Reading a minibinder's interface with a Streptomyces hydroxylase

The starting design is a 71-residue minibinder that rests its N-terminal loop and parts of helices 1, 3 and 4 against its target, a putative hydroxylase from Streptomyces. Nothing here is measured: all structures and effects on binding are computed predictions.

Target sequence: MVTHAEPHVHHTGLHLIDAEDLRRLNAEPPAMSEFIRAVKEAPEFDKHYRLWLMTVHQDGRHTPKAEKLPPAWAELLDEVVQDSFRTWLSSRTGVDLEGAALEVNVSLRDPGDYRNVHRGKPDRAMNAVLVLSEHWPENGGGTYDLWESPDRDAPARSVLPVPGSLYTVVPSDASWHSVSPVAQDAPGSLLTLALGYSMPERRS

Starting design: RRFFRFSREEIEEAAEFMIKLYPEAAELFEETIAEFDRNGGDQEIAFGLFAELAKRYGSQPLAEFFQRLNR

Backbone model:
């Protein structure tokens, strides 16, 4: 049975990093040597993906890779890990994140990179994604797609990766989502900061 | 400078909204707005305010305010 058109709790347009800040972040991006290539495409797995990951905050602390961040990125990381940011995000979304553990990844998607339709982890209270590419065309791919169920022909809604924008998703039993492939003719890689908030006793 | 900022207008509108719900918050808002102005709009002051409000009243009242403001 098809549920309502918006079975997910999500928020878009929560903030827009201004053009000067985006330029500063992109003038000196994290070095590619600090990323790990994450690929899972074996036929026996349900979840398939291709992307580059750089984990900079995990288990209540900055990782050693955080020390490799360029200055503007280190400033951004230090801001998003503060309790004040968590409270700001809670205020904007109405999602209580008190006590949540935070993991922060820099994610980069090259042409053809994607993540197939899946649901989030059962202990995830919220995913927040900040789009940090300085420019991105509407047809560049890398859209965050919201699905009513995994067996549909098309997503119910797609969130464009607008430079500087922040969007969130609250995982649930109905939160089927994907990241569409980055277009082969995209002007570059899609660069994002992904914030995962998890509750120790969360059950889906 | 911070990537995530509150405007003075947002703080003023939040004060109007929250004081109707929680009249005892009036002093906190008055003192914080004065401090914010004296310090040229220092965002640590603004974030501190919203953190204190969330501690006192939870996140739902502020989220309702922001959702109304952004819509």
């Amino acid at each position: 049975m098809v549920t309502h058109a918006e079975p997910h709790v999500h928020h878009t347009g929560l903030h827009l990093i201004d053009a000067e800040d985006l330029r500063r972040l992109n003038a000196e991006p994290p070095a590619m040597s600090e990323f790990i290539r994450a690929v899972k495409e074996a036929p026996e797995f349900d979840k398939h993906y291709r992307l580059w990951l750089m984990t900079v905050h995990q288990d209540g602390r900055h990782t050693p890779k955080a020390e490799k961040l360029p200055p503007a990125w280190a400033e951004l990381l230090d801001e998003v890990v503060q309790d004040s940011f968590r409270t700001w995000l809670s205020s904007r979304t109405g999602v209580d994140l008190e006590g949540a553990a935070l993991e922060v990844n820099v994610s980069l998607r090259d042409p053809g990179d994607y993540r197939n339709v899946h649901r989030g982890k059962p202990d995830r209270a919220m995913n927040a994604v900040l789009v940090l590419s300085e420019h991105w065309p509407e047809n560049g791919g890398g859209t965050y797609d919201l699905w009513e169920s995994p067996d549909r022909d098309a997503p119910a809604r797609s969130v464009l990766p607008v430079p500087g924008s922040l969007y969130t998703v609250v995982p649930s039993d109905a939160s089927w989502h994907s990241v569409s492939p980055v277009a082969q003719d995209a002007p570059g890689s899609l660069l994002t900061l992904a914030l995962g908030y998890s509750m120790p006793e969360r059950r889906s | 400078r911070r990537f995530f900022r509150f405007s003075r207008e947002e703080i003023e509108e939040a004060a109007e909204f929250m004081i109707k719900l929680y009249p005892e918050a009036a002093e906190l808002f008055e003192e914080t707005i004065a401090e914010f102005d004296r310090n040229g709009g220092d965002q640590e002051i603004a974030f501190g305010l919203f953190a204190e409000l969330a501690k006192r009243y939870g996140s739902q009242p502020l989220a309702e305010f922001f959702q109304r403001l952004n819509r």

In the binder's loop, Phe3 and Phe4 lie against target residues including Ile17, Leu76 and Phe85, while nearby arginines pair with the target's Asp18, Asp21 and Glu79. The binder's helices meet the target from Ser84 to Gly94. Each mutant is built on, and compared with, the current lead, meaning the best design so far.

Is F66Y likely to be harmful to binding? No, it is predicted to be beneficial, and it is carried forward. The helix 4 ring stays against target Arg92 and leaves Ser91, while binder Phe3 gains target Arg24 and Ala72. The added hydroxyl may suit the polar surroundings of Arg92.

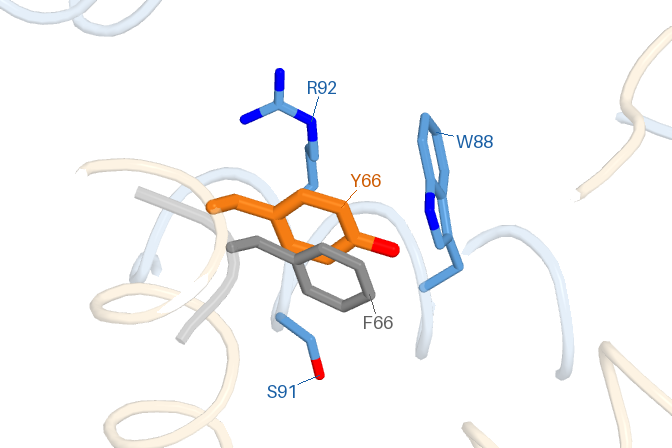
F66Y beside target Trp88, Ser91 and Arg92, with the old side chain gray, the new one orange and target residues blue. The close-ups each come from a single predicted structure, whose polar contacts are dashed; the text follows the consensus of the predictions, so the two can differ.

Would you expect F6V to help this binder engage the target? Yes, it should help, and it joins the current lead. This loop position gives up most of its contact with target Trp88, but binder Phe50 now reaches that ring and Phe47 reaches target Phe85. A smaller residue may let helix 3 settle closer.

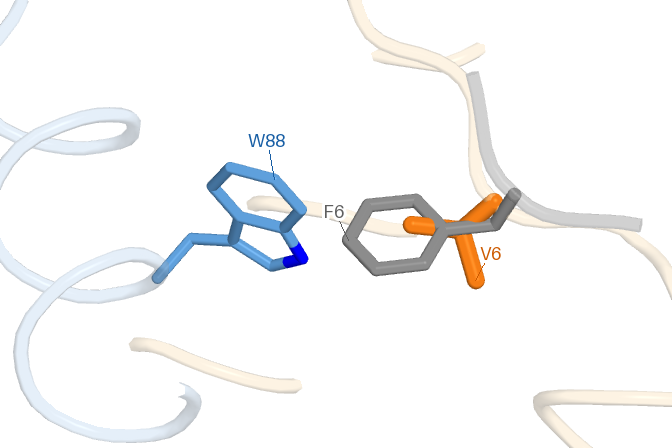
F6V and target Trp88.

Would ordering F3I/A51Y give me a better binder than I have now? No, the prediction is a far worse one. In the loop, isoleucine loses the ring's packing against target Arg24, Leu25, Glu75 and Glu79. On helix 3, Tyr51 leans on target Thr87, which alanine only grazes. The lost packing is a plausible cause, though the two mutations are not separated.

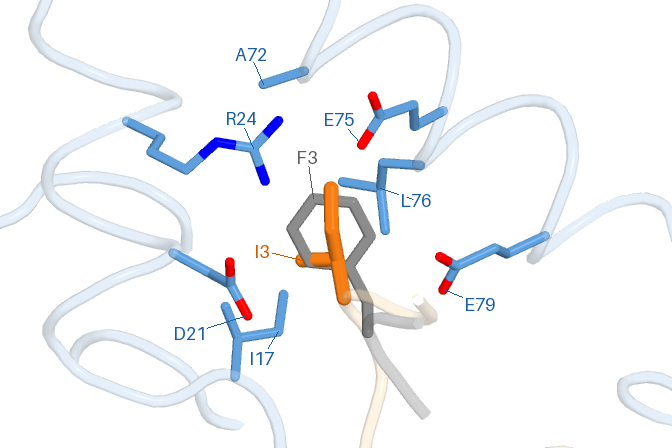
F3I among target Ile17, Asp21, Glu75, Leu76 and Glu79.

Quick sanity check on R5T/A54I: gain, loss, or wash? A large predicted gain, and both mutations are kept. Loop position 5 trades salt bridges with target Asp18 and Asp21 for a backbone hydrogen bond to Trp88. On helix 3, Ile54 presses against target Ser91, which alanine hardly reaches. Better loop seating, a filled gap or both could be responsible.

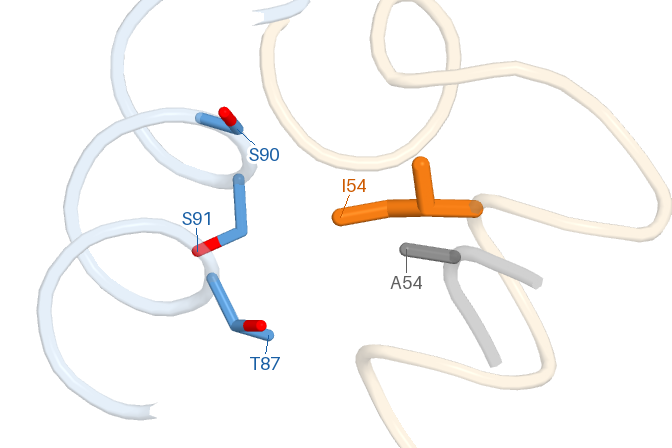
A54I near target Thr87, Ser90 and Ser91.

Is F50L likely to harm binding? No, it is likely neutral, and the current lead keeps Phe50. Both side chains reach from helix 3 to target Ser91, so this contact seems not to need an aromatic ring.

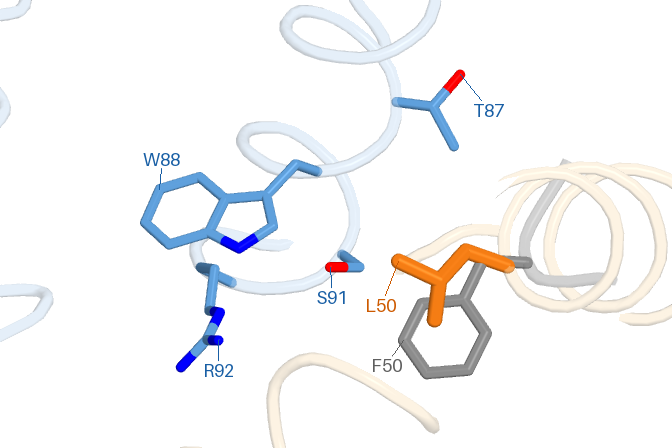
F50L with target Thr87, Trp88, Ser91 and Arg92.

Would you expect Q60N to help engagement? No, it is expected to hinder it greatly. Gln60 on helix 4 lies against target Gly94 and hydrogen-bonds to its backbone. Asparagine, one carbon shorter, loses the bond and nearly all the contact, although that need not be the cause of the drop.

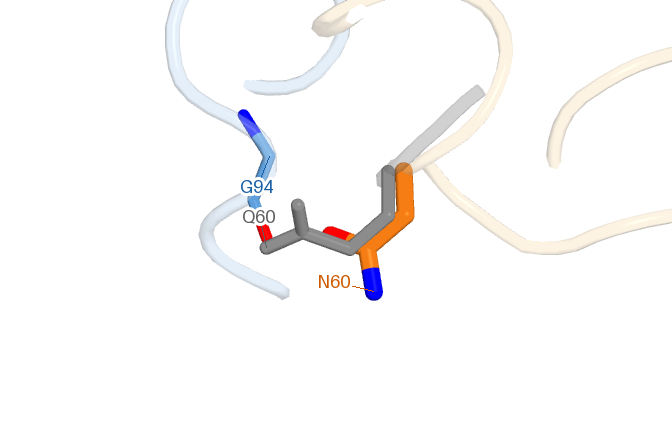
Q60N next to target Gly94.

Would ordering F47L/L62I give me a better binder? No, an equivalent one is predicted, so neither mutation is kept. Binder position 47 still covers target Ser84 and Trp88, and position 62 still meets Ser91. These hydrophobic replacements appear to do much the same job.

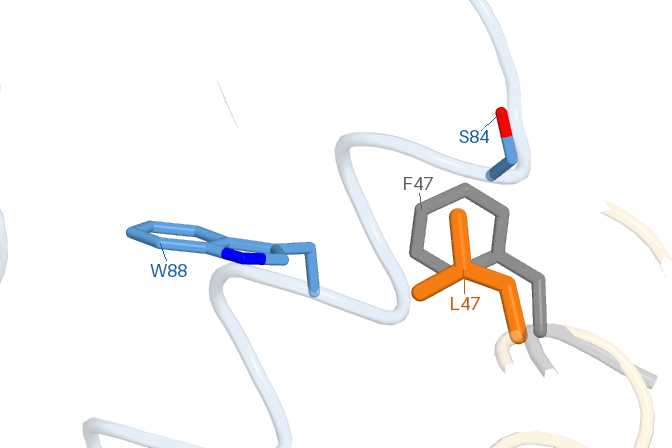
F47L beside target Ser84 and Trp88.

Quick check on E10A/A51E: gain, loss, or wash? A large computed loss. Alanine removes helix 1's salt bridge to target Arg92, while Glu51, like the alanine it replaces, only skims target Thr87. Binder Thr5 also loses its bond to Trp88. The missing charge pair, the new unpartnered charge or both may be to blame.

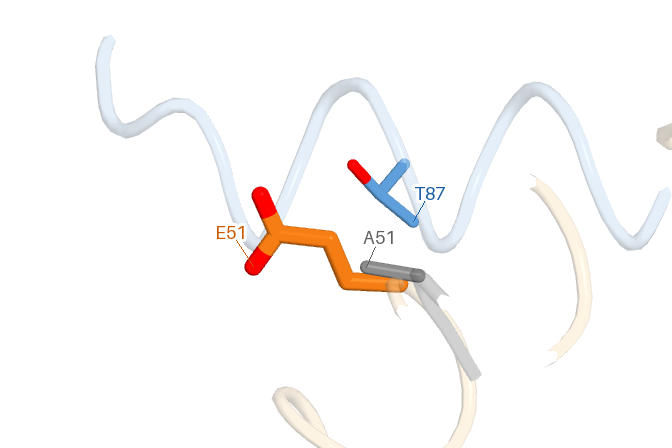
A51E and target Thr87.

Is F3P likely to be harmful to binding? Yes, it is predicted to be very harmful. Binder Phe3 touches target Ile17, Asp21, Glu75, Leu76 and Glu79, with backbone hydrogen bonds to His15 and Glu79. Proline retains only the packing against Glu79, and binder Phe4 and Thr5 lose their backbone bonds too. Small, rigid and lacking an amide hydrogen, it probably unseats the loop.

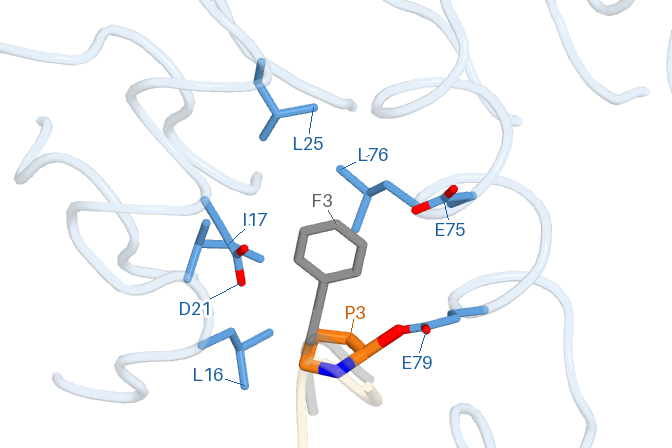
F3P among target Ile17, Asp21, Leu25, Leu76 and Glu79.

Would you expect L62F/Y66F to help the binder engage? No, it should hinder engagement severely. Binder Phe62 meets target Ser91 as leucine does, but position 66 loses Ser91 and the hydrogen bond to Arg92 that tyrosine makes in the current lead. Binder Thr5 and Gln60 also lose hydrogen bonds. Undoing F66Y may contribute, but this pair cannot apportion the cost.

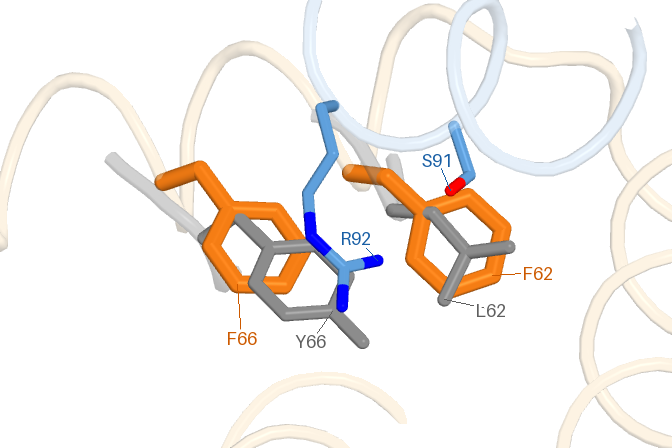
L62F/Y66F with target Ser91 and Arg92.

Would ordering R1Y get me a better binder? No, it is modelled as equivalent, and Arg1 stays. Tyrosine gives up salt bridges to target Asp18 and Asp21 and rests on Ser84 instead. Binder Arg2 takes over the pairing with Asp21, which may compensate.

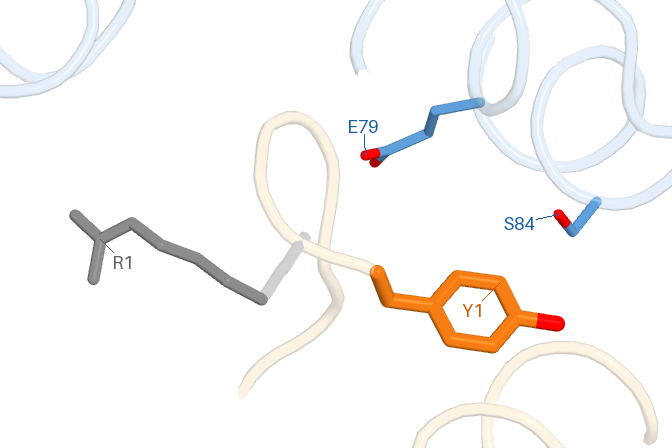
R1Y near target Glu79 and Ser84, with the old binder laid onto the new pose.

Sanity check on A63L: gain, loss, or wash? A large predicted loss. Ala63 on helix 4 touches target Thr93 and shares a backbone-to-backbone hydrogen bond with Ser91. Leucine adds contact with target Gly94 but loses that bond, and those from binder Thr5 and Gln60 go too. Its bulk probably disturbs a close fit.

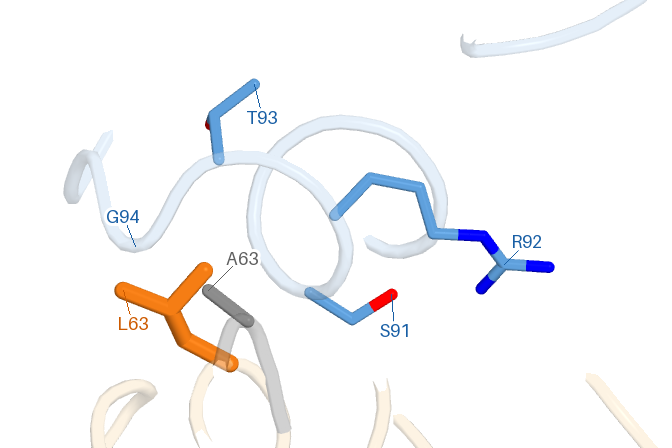
A63L beside target Ser91, Arg92, Thr93 and Gly94.

Is T5K likely to hurt binding? Yes, the predicted harm is large. Lysine loses the backbone bond to target Trp88 and only brushes Asp21, while binder Arg1 loses its salt bridges. With both arginine and lysine found in poorer designs, a long, positive side chain seems ill suited here despite the acids nearby.

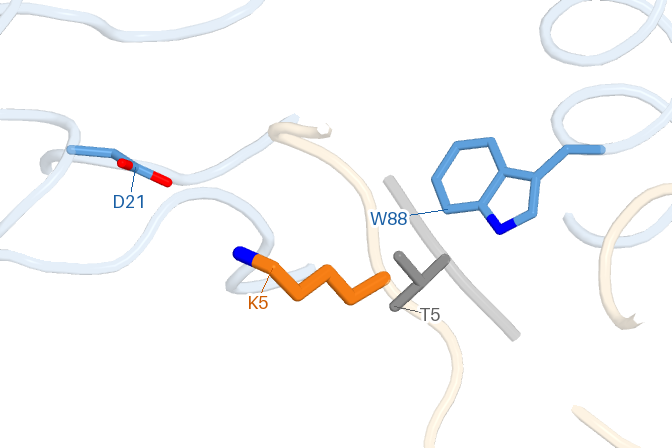
T5K with target Asp21 and Trp88.

Would you expect Y66W to help this binder engage the target? No, it should hinder engagement. Tryptophan still lies against target Arg92 but hydrogen-bonds to Ser91 instead. Binder Glu10 loses its salt bridge to Arg92, and Thr5 its bond to Trp88, suggesting that the larger ring upsets the surrounding fit.

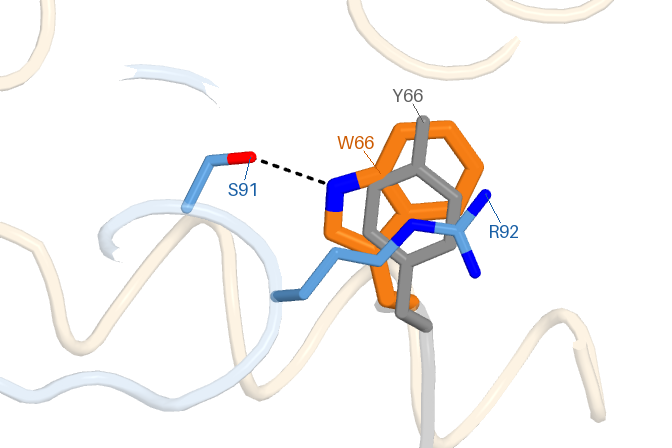
Y66W next to target Ser91 and Arg92.

Would ordering L62F alone give me a better binder? No, a far worse one is predicted. Both residues reach from helix 4 to target Ser91, so the contacts do not explain it. The result does show that this mutation can be costly without Y66F.

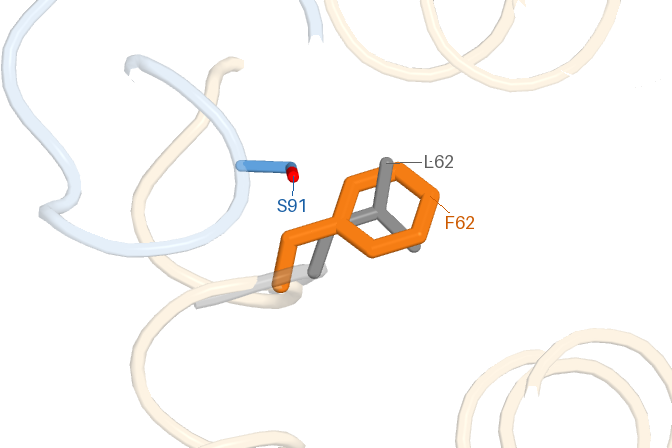
L62F and target Ser91.

Quick check on Q60A: gain, loss, or wash? A predicted wash, so Gln60 stays. Alanine loses the hydrogen bond and most of the contact with target Gly94, just as asparagine does. That bond therefore looks dispensable, and the penalty for Q60N remains unexplained.

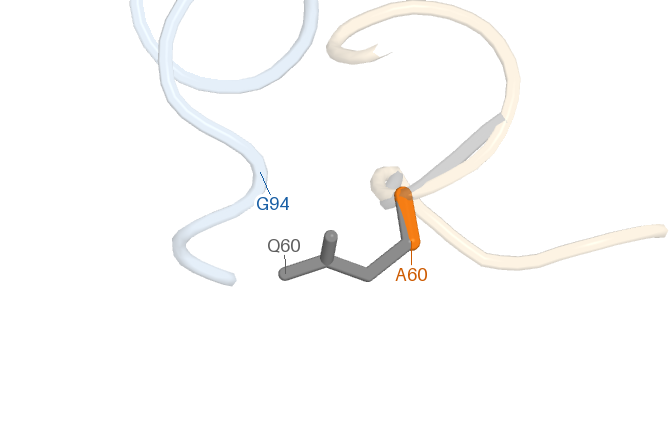
Q60A beside target Gly94.

Is R1E/A63M likely to be harmful to binding? Yes, it is predicted to be very harmful. Binder Glu1 cannot pair with target Asp18 and Asp21 and scarcely reaches Glu75. Met63 keeps the backbone bond to target Ser91 and adds contact with Arg92 and Gly94, but binder Thr5 loses its bond to Trp88. Charge repulsion, crowding or both could account for it.

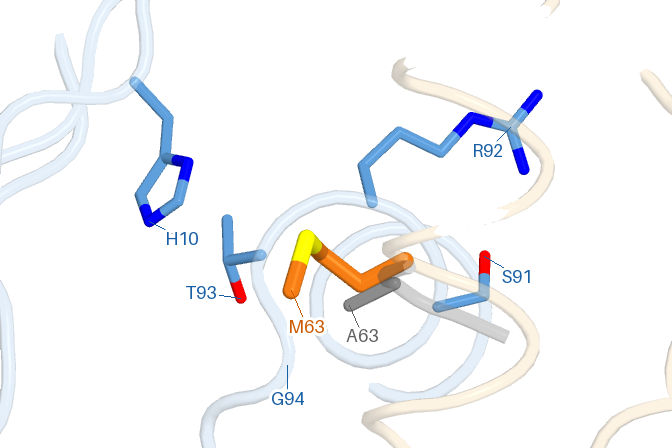
A63M with target His10, Ser91, Arg92, Thr93 and Gly94.

The best design overall carries R5T/F6V/A54I/F66Y and is predicted to bind far better than the start: RRFFTVSREEIEEAAEFMIKLYPEAAELFEETIAEFDRNGGDQEIAFGLFAELIKRYGSQPLAEFYQRLNR

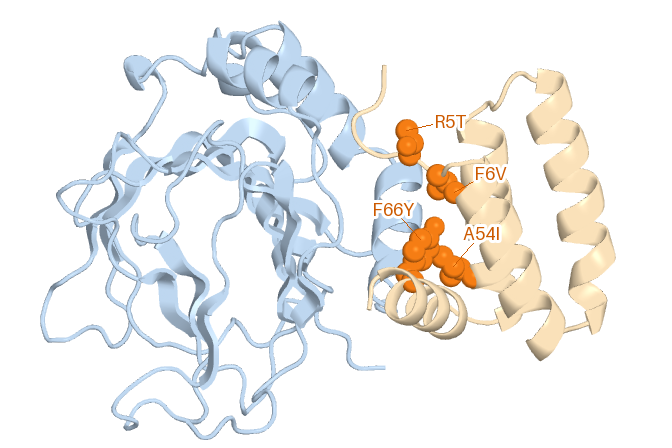
The whole final complex, with the target pale blue, the binder pale orange and side chains that differ from the start as orange spheres.

What does this target want from a binder? In the binder's loop, the predictions favor Phe3 spread across target Ile17, Leu76 and Glu79, followed by Phe4, never varied here, against Phe85 and Trp88. They also favor compact Thr5 and Val6, with the loop's backbone bonded to target His15, Glu79 and Trp88. Around target Ser91 and Arg92, they favor a small alanine at binder position 63, an aliphatic residue at 62 and tyrosine at 66. Binder Ile54 and Glu10 look worth keeping, although each is changed only alongside another mutation.

Binder positions 47 and 50 appear to accept leucine, position 1 tyrosine and position 60 alanine. The predictions argue against proline at 3, a long positive side chain at 5, asparagine at 60, phenylalanine at 62, extra bulk at 63 and tryptophan at 66.